# Nanobody recognition of ribosomal protein S25 from Lotharella

The target is the 40S ribosomal protein S25 from Lotharella, possibly a single domain of it: MVSKKSTRKITNLNTTFSKKISNLSPMIKNDILKEIKLKKVFTSLSISCLLNIKHSIILHIIEKLMFEKHLILIQYSTKEKFYILINPDII

The starting binder is a nanobody (VHH): QVQLVESGGGLVQPGGSLRLSCAASRSVSSNDVMGWYRQAPGKERESVASHNGNGLINYADSVKGRFTISRDNAKNTVYLQMNSLKPEDTAVYYCTTFSPRRYTVSWGQGTQVTVSS

Residues are numbered sequentially along each chain, not by an antibody numbering scheme. All structures and binding changes described here are predictions from a computational model, not experimental observations.

## The site

The site on the target combines strand residues (Ile72, Leu73, Ile74, Gln75, Phe82 and Ile84) with loop residues (Val41, Phe42, Thr43, Lys69, Tyr76, Ser77 and Ile86). Much of this surface is aliphatic or aromatic, but the backbone at Gln75 and Tyr76 offers polar groups for hydrogen bonding.

In the starting complex, the binder's CDR3 covers the hydrophobic surface with Phe98, Pro100, Tyr103 and Val105. From CDR1 and CDR2, Asn31, Asn52 and Asn58 form hydrogen bonds with the target's Gln75 or Tyr76, while Val33 and Leu56 lie against the same stretch. The framework also takes part: Tyr37 and Trp107 meet the target's Ile72, and Glu44 meets its Lys69.

Each trial mutates the running best, initially the starting nanobody, and is compared with it. Mutations are always in the binder.

## Trial 1: V105F

V105F, in CDR3, is predicted to bind more tightly. Val105 reaches only the target's Ile84, whereas phenylalanine keeps that contact and extends to Ile72 and Ile74. These isoleucines present a nonpolar strand surface, and the broad aromatic ring probably buries a part of it that the short valine leaves uncovered. The mutation is carried forward in the running best.

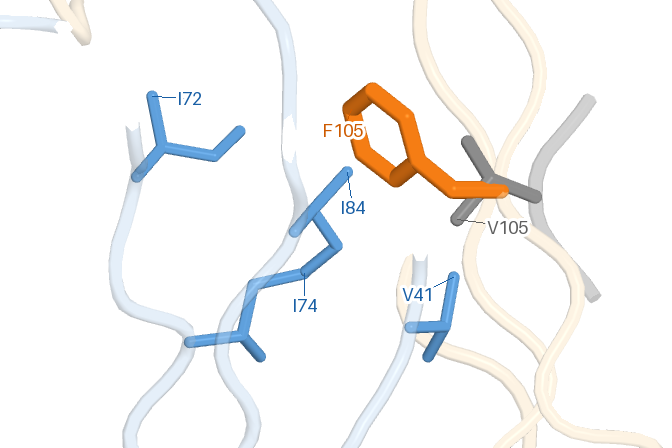
V105F beside the target's Val41, Ile72, Ile74 and Ile84, with the old side chain in gray, the new one in orange and target residues in blue. In every panel, a dashed line is a polar contact in that particular model; the discussion ignores those that don't recur across predictions.

## Trial 2: G53I

The CDR2 mutation G53I is predicted to be deleterious. Gly53 has no persistent contact with the target, and isoleucine adds one with Tyr76. However, the binder's neighboring Asn52 loses its hydrogen bond to the Tyr76 backbone. A bulky, β-branched residue allows fewer backbone conformations than glycine, so it may shift the loop enough to cost more than the new contact returns. Gly53 stays.

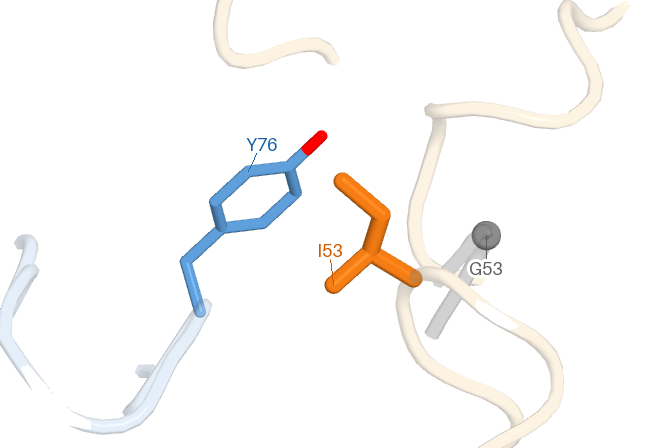
G53I next to the target's Tyr76.

## Trial 3: P100F

With P100F in CDR3, the design ranks far lower. Pro100 rests against the target's aromatic Tyr76 and Phe82, and the variant cannot be placed reliably on the target, so there are no new contacts to interpret. Proline is compact, restrains its loop and fits well against aromatic faces. Phenylalanine may be too large for this space, or may leave CDR3 less well organized. The mutation is discarded.

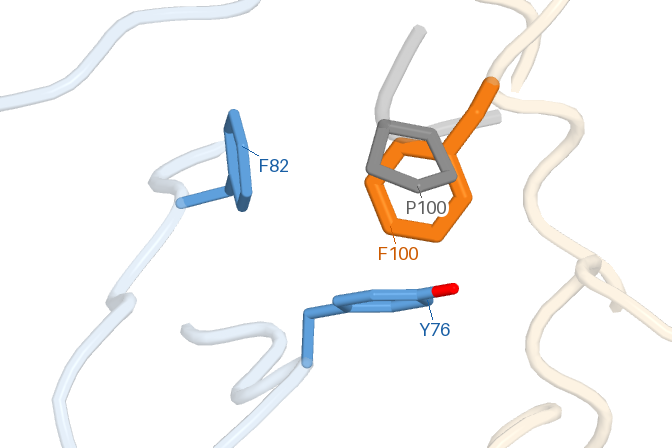
P100F with the target's Tyr76 and Phe82.

## Trial 4: N54V

N54V, in CDR2, is predicted to bind more weakly. In the running best, Asn54 forms a hydrogen bond to the backbone of the target's Tyr76. The valine side chain cannot do this and finds no lasting contact in its place. The binder's Asn52 also loses its bond to the Gln75 backbone, which suggests that the two asparagines work together in holding CDR2 against the target. Asn54 is retained.

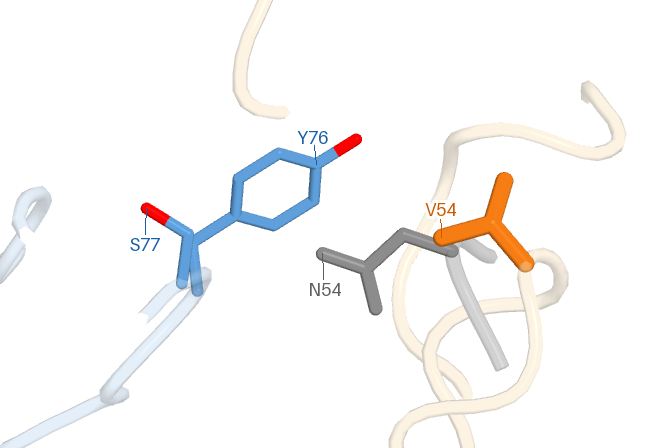
N54V near the target's Tyr76 and Ser77.

## Trial 5: N52S

The model predicts that N52S, also in CDR2, is harmful. Asn52 forms hydrogen bonds to the backbone of the target's Gln75 and Tyr76, but serine only grazes Tyr76. The binder's Leu56 gains a contact with Gln75, apparently without making up the difference. Polarity alone seems insufficient here: an amide can donate and accept hydrogen bonds at a reach that serine's short hydroxyl side chain lacks. The running best is unchanged.

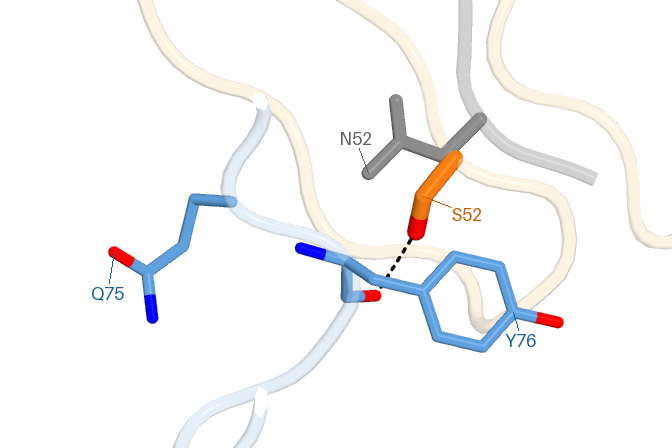
N52S alongside the target's Gln75 and Tyr76.

## Trial 6: F98V

F98V, in CDR3, ranks far below the running best. Phe98 sits among the target's Val41, Ile74 and Phe82, and with valine the model settles on no trustworthy arrangement of the complex. Valine is hydrophobic too, but it is much shorter and branches close to the backbone. It plausibly fails to reach the target and leaves a gap within the nonpolar interface. The mutation is not kept.

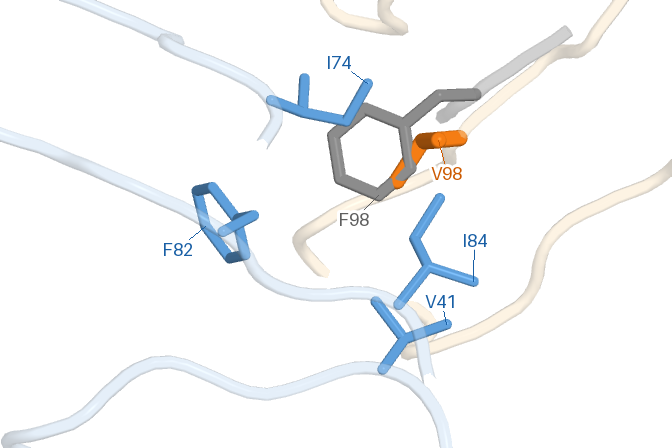
F98V with the target's Val41, Ile74, Phe82 and Ile84.

## Trial 7: V33P/F98Y

Together, V33P in CDR1 and F98Y in CDR3 are predicted to be strongly deleterious. In the running best, Val33 touches the target's Tyr76, and Phe98 touches Val41, Ile74 and Phe82. The variant's position on the target is too uncertain to assign contacts. Proline could distort the CDR1 backbone, and tyrosine could bring a hydroxyl into nonpolar surroundings, but the trial cannot separate these possibilities. Both mutations are dropped.

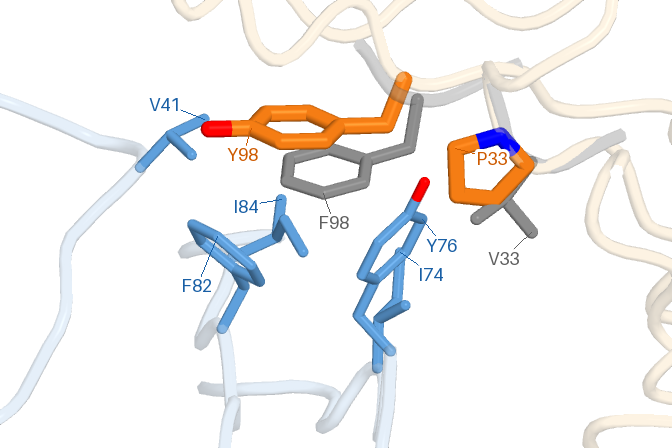
V33P/F98Y laid onto the earlier design's pose, with the target's Val41, Ile74, Tyr76, Phe82 and Ile84.

## Trial 8: Y103M

Y103M, in CDR3, is predicted to be beneficial. Tyr103 contacts the target's Val41, Phe42, Thr43 and Phe82, and methionine keeps the hydrophobic partners while giving up Thr43. The contacts alone therefore do not explain the gain. One possibility is that a flexible, unbranched side chain fits against the target's phenylalanines more comfortably than a rigid phenolic ring. Met103 joins Phe105 in the running best.

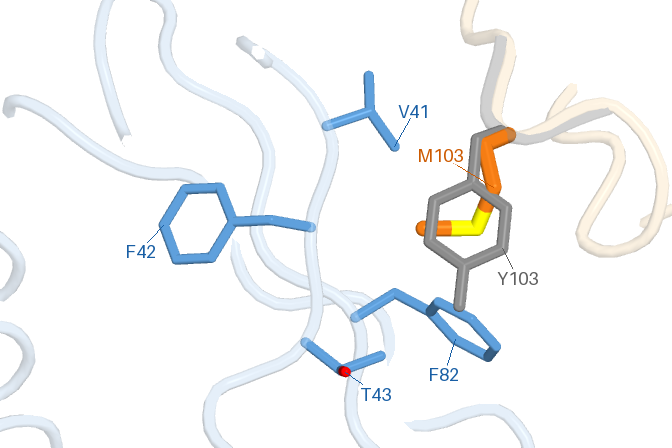
Y103M with the target's Val41, Phe42, Thr43 and Phe82.

## Trial 9: N31T

In CDR1, N31T is predicted to be neutral. Both asparagine and threonine form a hydrogen bond to the target's Tyr76 through the binder's own backbone. Since the side chain does not supply this bond, exchanging one small, uncharged polar residue for another can be expected to matter little. The running best keeps Asn31.

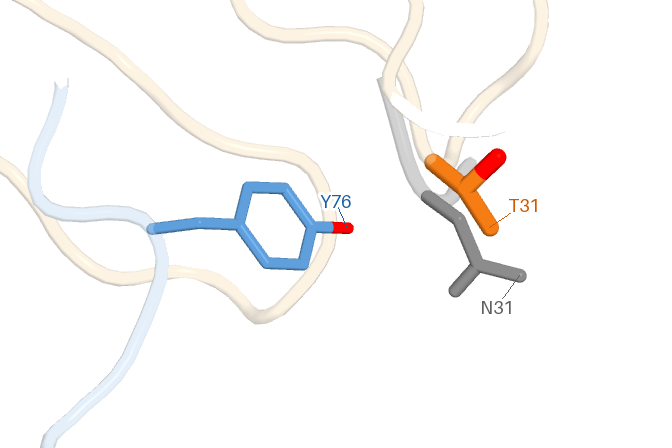
N31T beside the target's Tyr76.

## Trial 10: N58Q

N58Q, in CDR2, ranks about level with the running best. Asn58 bonds to the target in the starting complex, but by this stage it has no consistent contact. The longer glutamine forms a hydrogen bond to the Gln75 backbone, and the binder's Asn52 gains a contact with Tyr76. These additions bring no clear predicted benefit, perhaps because the new bond only replaces bonds to water and restrains a flexible side chain. The mutation is not adopted.

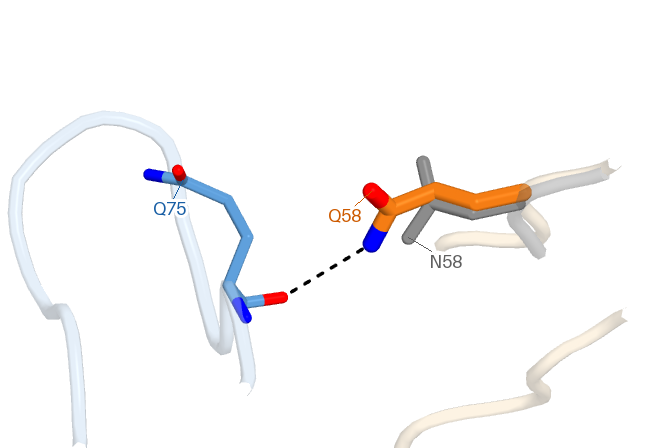
N58Q near the target's Gln75.

## Trial 11: N31D/M103L

The variant carrying N31D in CDR1 and M103L in CDR3 is predicted to bind more weakly. Asp31 preserves the backbone hydrogen bond to the target's Tyr76. Leu103 still meets Val41 and Phe82 but loses Phe42, which both methionine and tyrosine reach. The shorter reach of leucine is a reasonable explanation, although the new negative charge at position 31 may also contribute, and neither mutation is tested alone. The running best stands.

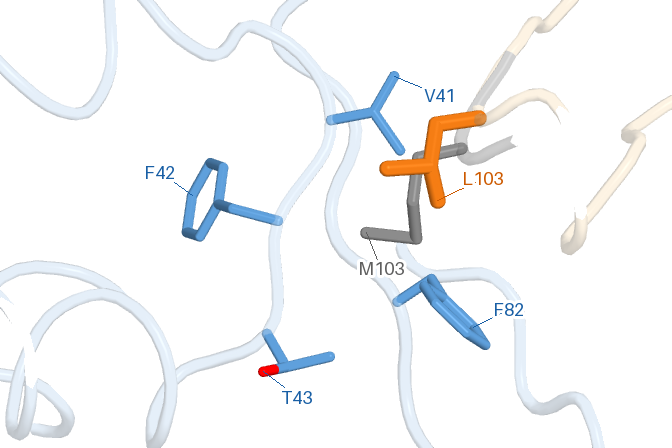
M103L with the target's Val41, Phe42, Thr43 and Phe82.

## Trial 12: N31T/F98L

Combining N31T in CDR1 with F98L in CDR3 is predicted to be helpful. Thr31 keeps the backbone bond to the target's Tyr76. Leu98 gives up Val41 but stays against Ile74 and Phe82, while the binder's Val33 gains a contact with Ile74 and its Asn52 gains one with Tyr76.

Because N31T alone is predicted to be neutral in the same background, F98L is the likelier source of the gain. Leucine may be long enough to fill the space that valine cannot, yet small enough to let neighboring residues settle closer than phenylalanine allows. Both mutations enter the running best.

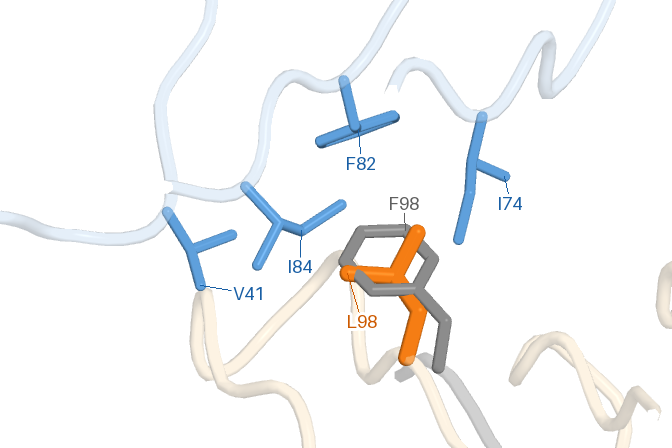
F98L with the target's Val41, Ile74, Phe82 and Ile84.

## Trial 13: P100A/F105L

P100A/F105L, a pair of CDR3 mutations, is predicted to bind much more weakly. Ala100 retains proline's contacts with the target's Tyr76 and Phe82, but Leu105 keeps only Ile84, losing Ile72 and Ile74.

The effects spread across the interface. The binder's Tyr37 gains a contact with Ile74 and a hydrogen bond to the Leu73 backbone, and its Leu56 meets Ser77. Meanwhile, Asn52 loses its bond to Gln75, Asn54 loses its bond to Tyr76, and Met103 leaves Phe42. This pattern suggests that the nanobody shifts on the target, through loss of the ring at 105, loss of proline's rigidity, or both. Neither mutation is kept.

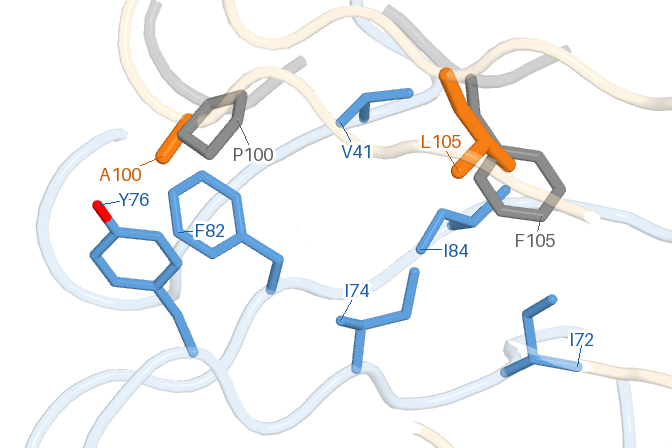
P100A/F105L with the target's Val41, Ile72, Ile74, Tyr76, Phe82 and Ile84.

## Trial 14: F105I

On its own, F105I in CDR3 ranks far lower. Isoleucine keeps the target's Ile84 and picks up Val41, but no longer reaches Ile72 or Ile74. The binder's Tyr37 gains a contact with Ile74, and its Met103 loses Val41. Valine, leucine and isoleucine at position 105 all miss Ile72 and Ile74, so the advantage of phenylalanine probably lies in its span and flat shape, beyond simple hydrophobicity. Phe105 remains.

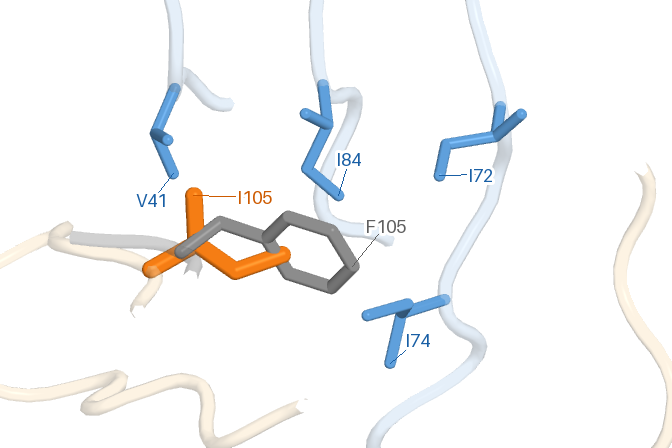
F105I with the target's Val41, Ile72, Ile74 and Ile84.

## Trial 15: N52H/F105N

N52H in CDR2, paired with F105N in CDR3, is predicted to be very harmful. The mutations replace both the asparagine that bonds to the target's Gln75 and Tyr76 backbone and the ring that covers its Ile72, Ile74 and Ile84. No dependable model of the complex emerges. Histidine may not reproduce the amide's geometry, and a small polar asparagine is a poor match for isoleucines, so either could be responsible. The pair is set aside.

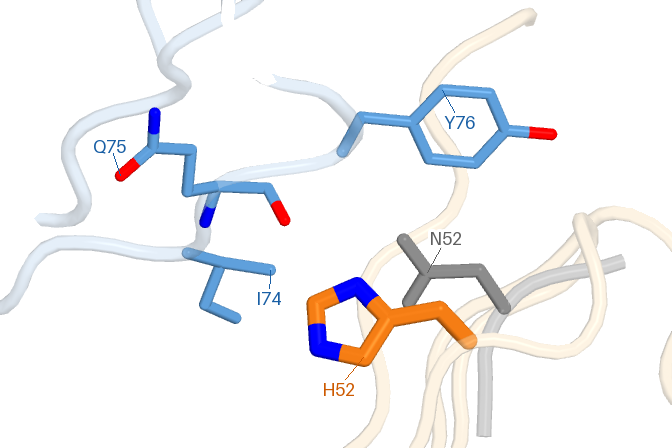
N52H with the target's Ile74, Gln75 and Tyr76.

## Trial 16: N52R/L56F

The CDR2 pair N52R/L56F is predicted to be deleterious. Arg52 still lies against the target's Tyr76 and bonds to its backbone, but the bond to Gln75 is gone. Leu56 only brushes Gln75, Tyr76 and Ser77, and phenylalanine makes no sustained contact at all. The binder's Asn54 also loses its bond to Tyr76. The larger side chains may disturb the fit of CDR2, though their separate effects are unknown. The running best does not change.

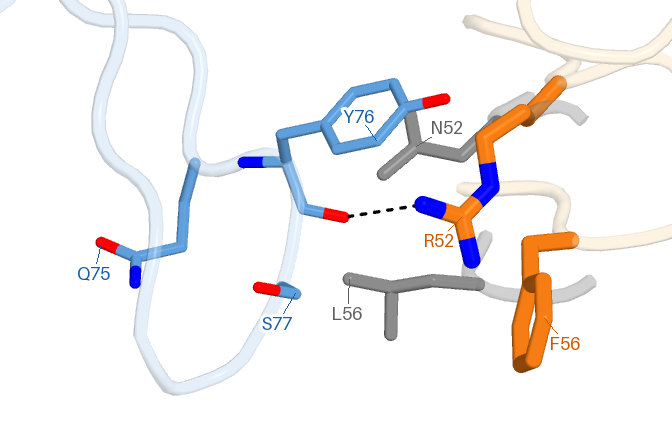
N52R/L56F with the target's Gln75, Tyr76 and Ser77.

## The final design

The best design overall comes from trial 12 and carries N31T/F98L/Y103M/V105F: QVQLVESGGGLVQPGGSLRLSCAASRSVSSTDVMGWYRQAPGKERESVASHNGNGLINYADSVKGRFTISRDNAKNTVYLQMNSLKPEDTAVYYCTTLSPRRMTFSWGQGTQVTVSS

It ranks far higher than the starting nanobody, and its predicted interface is of moderate confidence.

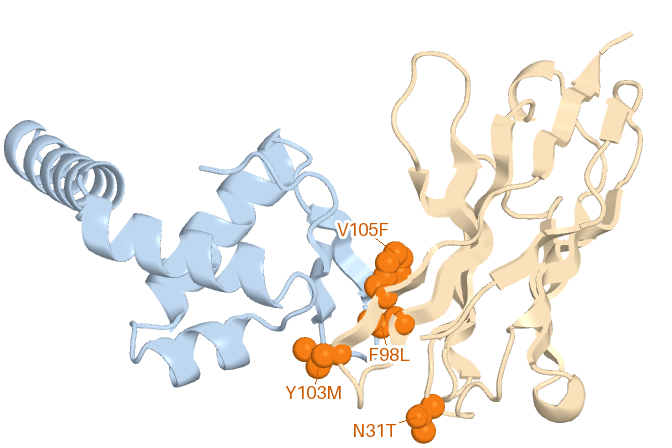
The whole final complex, with the target in pale blue, the binder in pale orange and the side chains that differ from the start as orange spheres.

## What this target wants from a binder

The predictions favor a CDR3 whose nonpolar side chains are individually sized to the target's surface. Position 105 does best with phenylalanine, spanning the target's Ile72, Ile74 and Ile84. Position 103 suits methionine, which reaches Val41, Phe42 and Phe82. Position 98 appears to prefer leucine against Ile74 and Phe82, and Pro100 is worth preserving against Tyr76 and Phe82.

At the target's Gln75 and Tyr76 backbone, the predictions favor the binder's Asn52 and Asn54, with glycine between them. Position 31 bonds through its backbone and accepts asparagine or threonine, while position 58 tolerates asparagine or glutamine. In the final model, the binder's Val33 touches Ile74 and Tyr76, its Tyr37 and Trp107 cover Ile72, and its Glu44 forms a salt bridge with Lys69, although none of these is tested alone.

The predictions argue against valine at 98, a large ring at 100, smaller aliphatic residues at 105, and CDR2 mutations that disrupt the hydrogen bonds to the target's backbone. On this surface, they favor a close fit that preserves those bonds over simply adding contacts.